A protein surface rich in methionine and phenylalanine poses an awkward chemical problem. These greasy side chains offer little hydrogen bonding to steer a partner, so recognition depends heavily on shape. The site here, on the nascent polypeptide-associated complex protein from TACK group archaea, spread such residues across a helical stretch, nearby strands and loops, with polar groups among them.

Target sequence: MMFRGNRQFRRMFDKMGLNMNQLDDVEEVIIKTASKDIIVKKPTVAEIQAQDSTIYQVVAEDIEEIEKEVKKFNEEDVMLVAQQAGVSKEEAEKALEEAEGDLARAILMLTT

The starting design, a helical minibinder of 83 residues: SLKEELEKILAEVQEEFYAIITKVVLIFFKIQKVEEELEEKGEDNKELQAEKEKLNKELMEKLEEAEKLHEEIKKLKAEIAAQ

Predicted structure:
């Protein structure tokens, strides 16, 4: 059985409780997560309206991922390093970032 | 319980349904692109006409699969509501 055009497609979608809209001229889609941003340039996007939800299908050919800085230490670590090394919280935080959360390494960096 | 088992099955069928819908929409866009190429290169281009026919067949097959899953979802929801 051959599919015959746009009308049959829309009828079958309607039967399933779905409505599809193509979004024209989409410049980018940005997906922001806690650890990274995903940037999709000039994607093909369909909006699919279901009974109780809306789905966006993004067909991606040009994707850029930008890693967010995930801290491997907390405020208590910063305060400990600052106290032990005799430096400001700002200086302790920078050392902890460079030491990737290793408190002993951060203290050594600040005291030697 | 039976209700909890039915709800797990429903979630699995719903996931499959939307995965197939994703494929259907992708194929629909591919067909549009082939139709644009036919308009540019001529409707008598045999390679593009063959590609269009292949994609239309694939689209219909996936739509039929989606319809079956949709009917199964309706039945599962009705059975869960009866519990």
């Amino acid at each position: 059985m051959m599919f015959r055009g746009n009308r049959q497609f829309r009828r079958m979608f309607d039967k399933m409780g779905l409505n599809m809209n193509q979004l024209d001229d989409v410049e980018e889609v940005i997906i922001k997560t806690a650890s990274k941003d995903i940037i999709v340039k000039k994607p093909t996007v369909a909006e699919i309206q279901a009974q109780d939800s809306t789905i966006y299908q993004v067909v991606a050919e040009d994707i850029e991922e930008i890693e967010k800085e995930v801290k491997k230490f907390n405020e208590e670590d910063v305060m400990l390093v600052a106290q032990q090394a005799g430096v400001s919280k700002e200086e302790a935080e920078k050392a902890l970032e460079e030491a990737e959360g290793d408190l002993a390494r951060a203290i050594l960096m600040l005291t030697t | 319980s039976l209700k909890e088992e039915l709800e797990k099955i429903l979630a699995e069928v719903q996931e499959e349904f939307y995965a197939i819908i994703t494929k259907v929409v992708l194929i629909f866009f591919k067909i549009q692109k082939v139709e644009e190429e036919l308009e540019e290169k001529g409707e008598d281009n045999k390679e593009l006409q063959a590609e269009k026919e292949k994609l239309n067949k694939e689209l219909m097959e996936k739509l039929e699969e989606a319809e079956k899953l949709h009917e199964e979802i309706k039945k599962l929801k009705a059975e869960i509501a009866a519990q």

All structures were modelled, and the effect of each sequence change was inferred from those models rather than measured. A script made each candidate by editing the parent sequence, meaning the best design up to that point. Residues below belong to the binder unless identified as the target's.

## Candidate 1: L26V/N56V/H70L

With L26V/N56V/H70L, predicted binding was weaker, and the starting design remained the parent sequence. On helix 1, the shorter V26 only grazed target V59, where leucine had packed. On helix 2, V56 and L70 kept their respective partners, target F3 and M16, but F17 and A66 lost touch with that methionine. Thinner packing in either region could have been responsible.

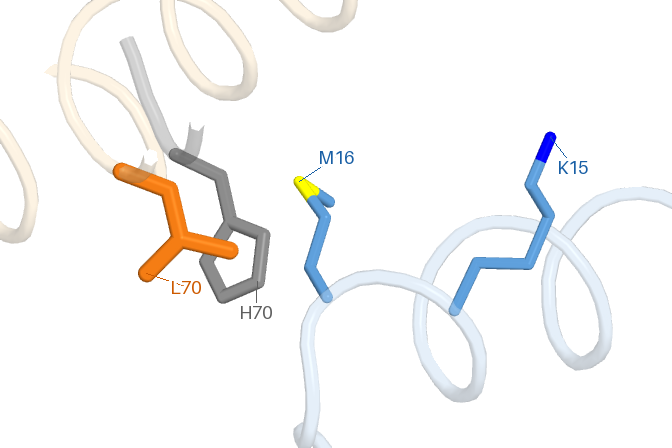
H70L is shown near target K15 and M16, with the old side chain in gray, the new one in orange and target residues in blue. Dashes in these pictures mark polar contacts in a single prediction; a bond that most other predictions lack is treated as absent in the text.

## Candidate 2: Y18W/L59M

The Y18W/L59M candidate was predicted to bind more tightly and became the parent sequence. Y18 on helix 1 had rested against target A50 and I55, and the larger tryptophan also reached target L18 and I48, although V25 lost the latter. On helix 2, flexible M59 met target F3 and F9, as leucine had. A better hydrophobic fit was plausible at either position, so neither edit could be credited alone.

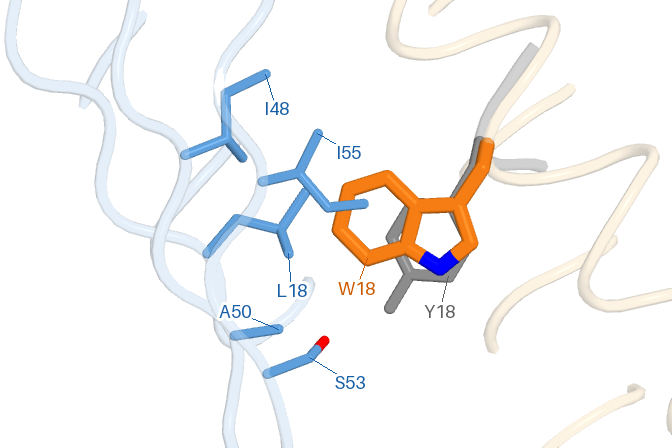
Y18W is shown with target L18, I48, A50 and I55.

## Candidate 3: L63I/A66Y/E67R

L63I/A66Y/E67R made predicted binding far weaker and was discarded. In the parent sequence, these helix 2 residues faced the target's helix: L63 lay against target M12 and F13, A66 touched target M16, and E67 formed a salt bridge with target K15. The edited binder could not be placed reliably, so crowding by tyrosine and repulsion between arginine and lysine were only possible explanations.

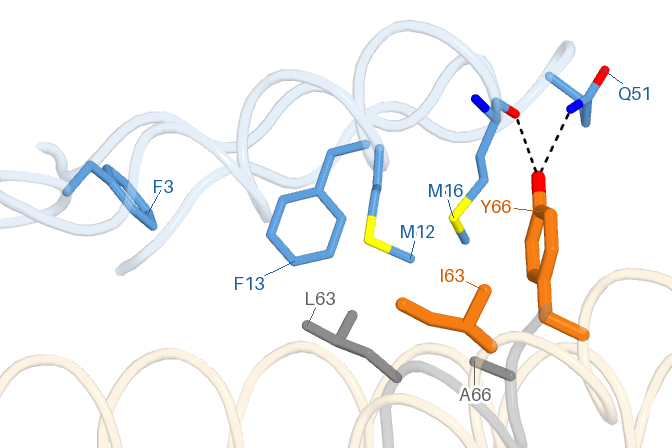
L63I and A66Y appear with target F3, M12, F13 and M16.

## Candidate 4: A66K/E67H

A66K/E67H was also predicted to bind far more weakly. It put a long, charged chain where alanine had met target M16 and removed the acid that paired with target K15. Either change might have been disruptive, but no trustworthy arrangement of the complex emerged to show how. The parent sequence stood.

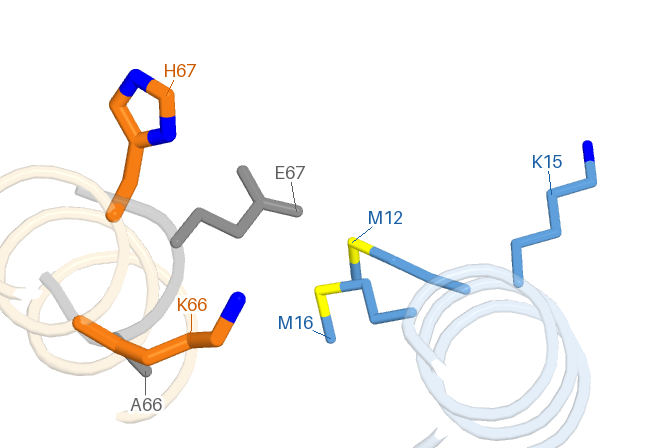
A66K and E67H are drawn with target M12, K15 and M16.

## Candidate 5: E64K

E64K left predicted binding about the same and was not kept. This helix 2 glutamate had no steady partner on the target, and lysine merely brushed target M12. The position seemed too peripheral for a charge reversal to matter.

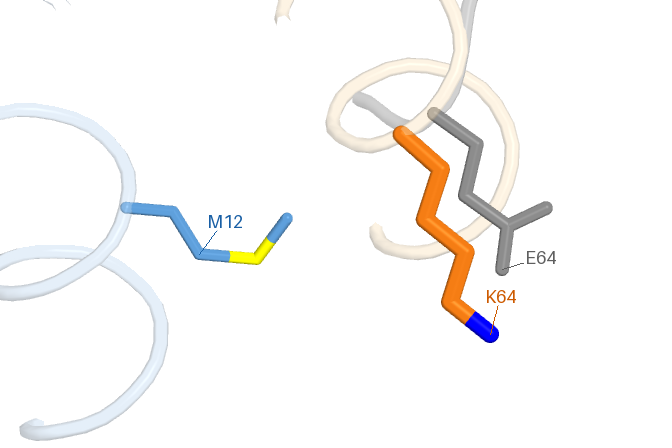
E64K is shown beside target M12.

## Candidate 6: F17L/F29Y/E53K

After F17L/F29Y/E53K, predicted binding was weaker, so the edits were dropped. F17 on helix 1 had covered target M16 and L18, whereas leucine made no lasting contact, and W18 also slipped off target L18. Y29 retained the contacts with target Q22, T44 and A46, while position 53 had no steady partner before or after. Losing the F17 ring was the most visible suspect, though a cost from the new hydroxyl could not be excluded.

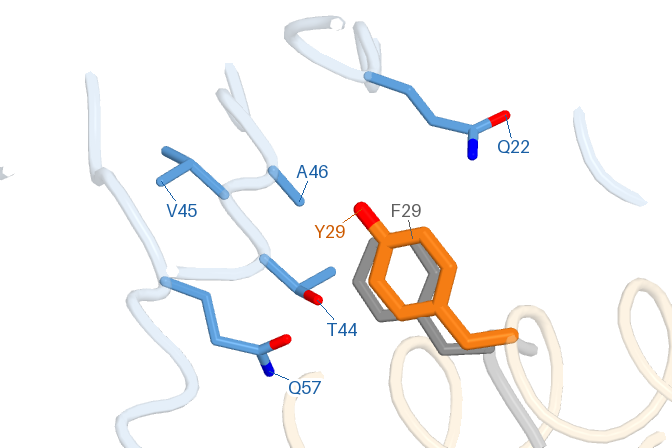
F29Y appears with target Q22, T44 and A46.

## Candidate 7: W18I/E67L/H70L

The W18I/E67L/H70L candidate was predicted to bind more weakly and was set aside. Of tryptophan's partners, isoleucine kept only target I55. L67 traded the salt bridge to target K15 for packing against target M16, which position 70 still touched. The added hydrophobic character apparently did not make up for what was removed.

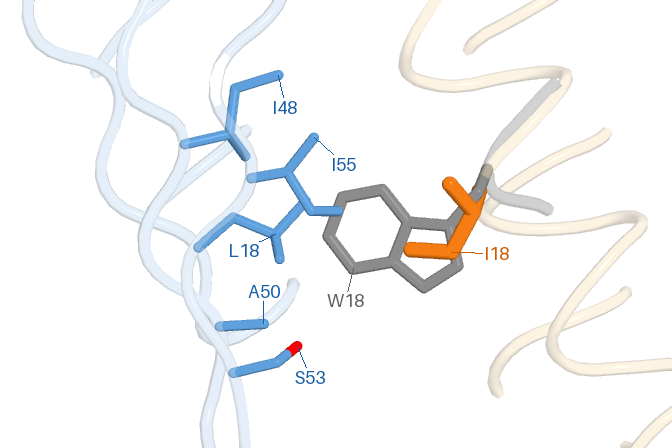
W18I is shown with target L18, I48, A50 and I55.

## Candidate 8: F28V/A66K/E67K

F28V/A66K/E67K gave far weaker predicted binding and went no further. It removed a helix 1 ring that had nestled against target N6, F9 and M20, and put lysines at positions that had faced target K15 and M16. The new contacts were too uncertain to read. Every candidate that changed A66 and E67 together had fared this badly, suggesting a sensitive spot.

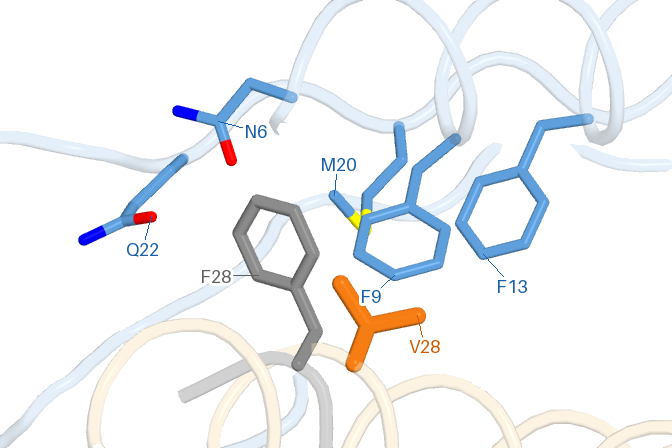
F28V is drawn with target N6, F9 and M20.

## Candidate 9: V24A

With V24A alone, predicted binding was stronger, and the edit entered the parent sequence. Valine on helix 1 had pressed against target F9 and F13. Alanine scarcely reached target F9, but nearby I21 gained contact with target M16. Trimming a branched side chain may have let the helix settle more comfortably against the target's rings, and alanine's preference for helices may also have helped.

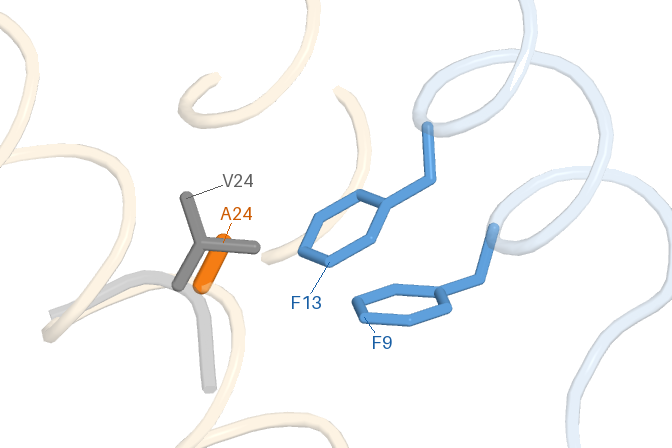
V24A is shown beside target F9 and F13.

## Candidate 10: W18V

W18V made little difference to predicted binding, so tryptophan stayed. Valine held on to target I55 but gave up target L18, I48 and A50, while V25 exchanged target M20 for target F13. Tryptophan's wider reach therefore seemed dispensable in this background, a reason for caution in attributing the results of candidates 2 and 7 to position 18.

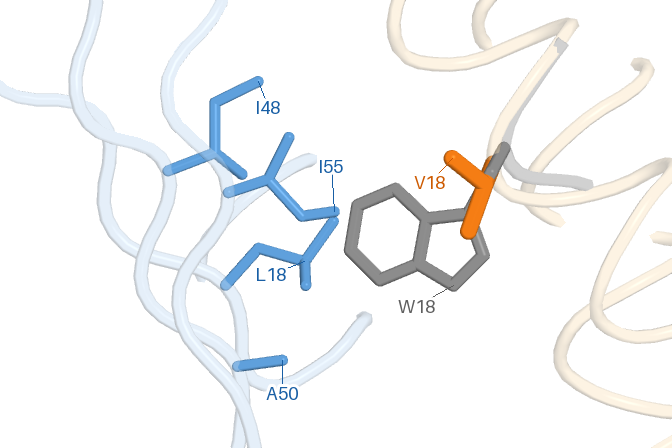
W18V appears with target L18, I48, A50 and I55.

## Candidate 11: L63F/H70R

L63F/H70R was predicted to bind more weakly and was rejected. F63 kept leucine's contacts with target F9, M12 and F13 and added target M16. Like histidine, R70 lay against that methionine and hydrogen-bonded to its backbone. Elsewhere, V25 and L26 gained packing, but Q32 lost its hydrogen bond to target Q22 and E67 left target M12. The larger side chains may have shifted the overall fit unfavorably.

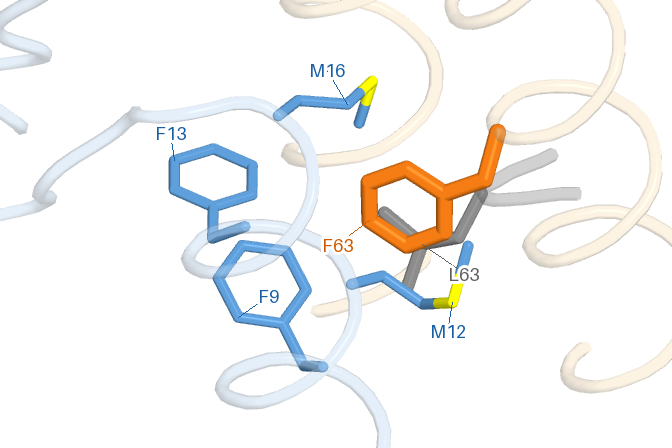
L63F is drawn with target F9, M12, F13 and M16.

## Candidate 12: I20K/T22F/L26Y

I20K/T22F/L26Y, all on helix 1, strengthened predicted binding and was carried forward. F22 preserved threonine's packing and backbone hydrogen bond with target Q57 while extending onto target I48 and I55. Y26 stayed on target V59, V25 gained target F13, and position 20 still had no steady target contact. Covering the strand isoleucines with an aromatic ring was an appealing explanation, but T22F was never tested alone.

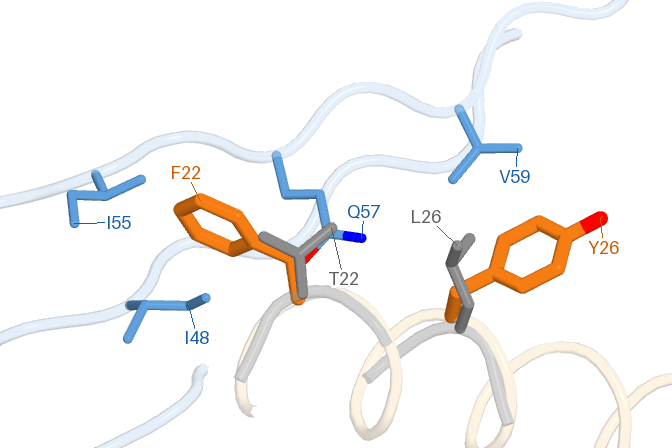
T22F and L26Y are shown with target I48, I55, Q57 and V59.

## Candidate 13: F28Y/K33L

For F28Y/K33L, predicted binding was essentially unchanged, and the parent sequence was retained. Y28 kept the ring's contacts with target F3, N6, F9 and M20 and added a hydrogen bond to target N6. Further along helix 1, K33L removed a salt bridge to target E61. The gain and loss may have cancelled, or both may have mattered little.

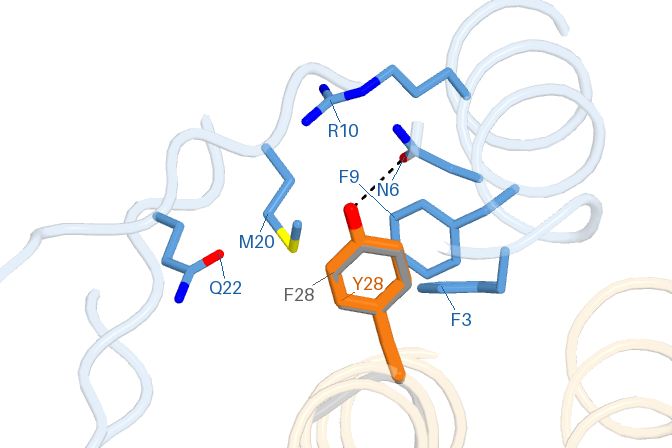
F28Y appears with target F3, N6, F9 and M20.

## Candidate 14: F17I/F29L/I31L

The F17I/F29L/I31L candidate was predicted to bind more weakly and was dropped. I17 only skimmed target M16, and I21 lost that contact. L29 reached target Q22 and T44 but no longer target A46, while position 31 remained against target F3. As in candidate 6, poorer coverage of target M16 was a plausible cause.

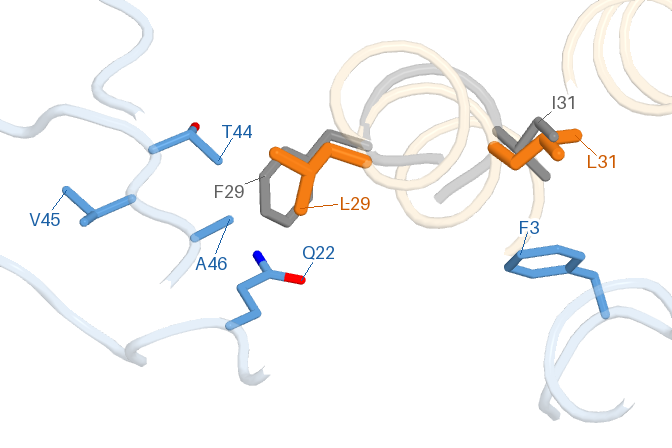
F29L and I31L are drawn with target F3, Q22, T44 and A46.

## Candidate 15: A24Y/E35V

With A24Y/E35V, predicted binding was far weaker, and neither edit was kept. Y24 packed against target F9 and F13, but F28 lost the former and V25 the latter, as though tyrosine had displaced its neighbors. E35 on helix 1 had touched target F3 and hydrogen-bonded to its backbone, whereas nonpolar valine met target M1 instead. Crowding and the lost hydrogen bond could both have contributed.

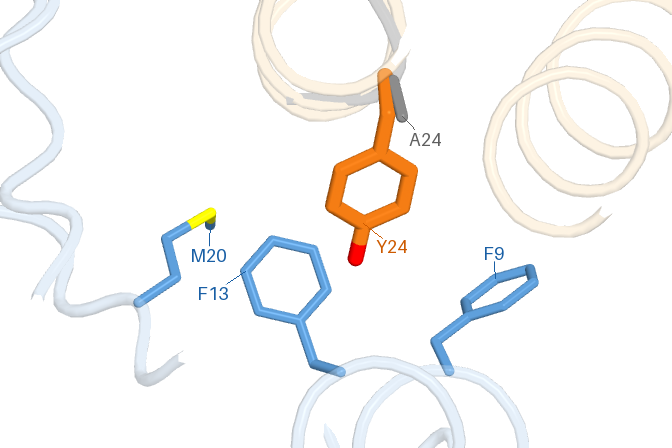
A24Y is shown with target F9, F13 and M20.

## Candidate 16: F29L/E64M

F29L/E64M was predicted to bind about as tightly as the parent sequence, which stayed in place. L29 again fell short of target A46, and M64, like glutamate, only brushed target M12. V25 took over target I48 from W18, and Q32 lost its hydrogen bond to target Q22. This tolerance suggested that F29L had not been the main problem in candidate 14.

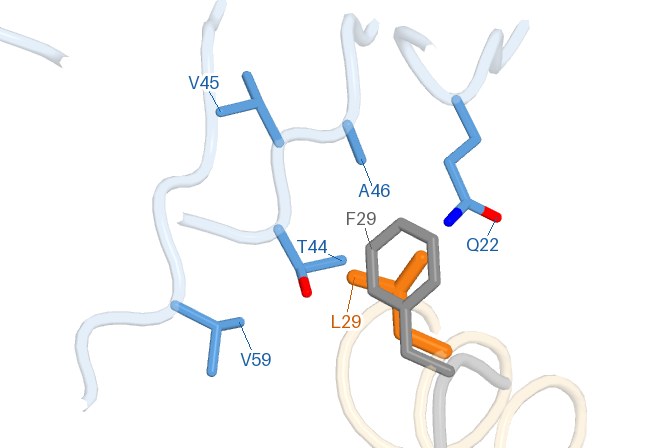
F29L appears with target Q22, T44 and A46.

## Candidate 17: F17V/I31T/M60K

F17V/I31T/M60K greatly weakened predicted binding and was discarded. V17 lost target M16, and T31 lost target F3. On helix 2, M60 had lain against target Q8 and M12, but lysine only grazed the glutamine. I21, F28 and E67 shed contacts too. Stripping hydrophobic packing from several places at once probably explained the size of the drop.

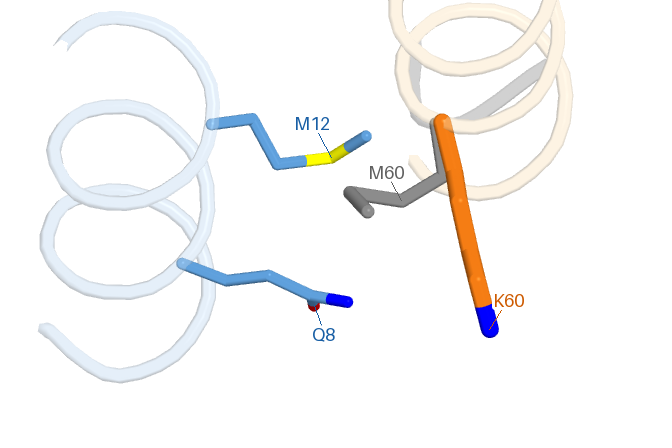
M60K is drawn with target Q8 and M12.

## The resulting design

Candidate 12 was the best design overall, carrying Y18W/I20K/T22F/V24A/L26Y/L59M. It was predicted to bind far more tightly than the starting design, and its interface was modelled with confidence.

Final sequence: SLKEELEKILAEVQEEFWAKIFKAVYIFFKIQKVEEELEEKGEDNKELQAEKEKLNKEMMEKLEEAEKLHEEIKKLKAEIAAQ

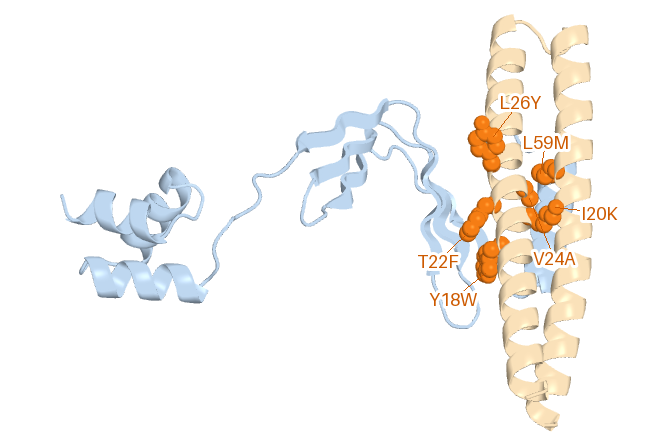
The final complex is shown with the target in pale blue, the binder in pale orange and side chains that differ from the start as orange spheres.

## What this target wants from a binder

The predictions favored broad hydrophobic coverage by both helices. On helix 1, W18, F22, Y26 and F29 covered the target's strands, although smaller hydrophobic residues were tolerated at 18 and 29. F17, I21, V25, F28 and I31 spanned the patch around target F3, F9, F13 and M16, and alanine did best at 24. On helix 2, M59, M60 and L63 supplied nonaromatic packing around target F9, M12 and F13, while A66 and H70 flanked target M16.

The favored design also paired E67 with target K15 and E35 with the backbone of target F3. The polar links made by Q32 and K33 appeared more expendable.

The changes to avoid, mostly judged from combined edits, were replacing the ring at 17 with a smaller side chain, adding bulk at 24, 63 or 66, removing the acids at 35 or 67, replacing H70, and making 31 or 60 polar. Overall, the predictions favored side chains sized to the available space, even where a larger one touched more of the target.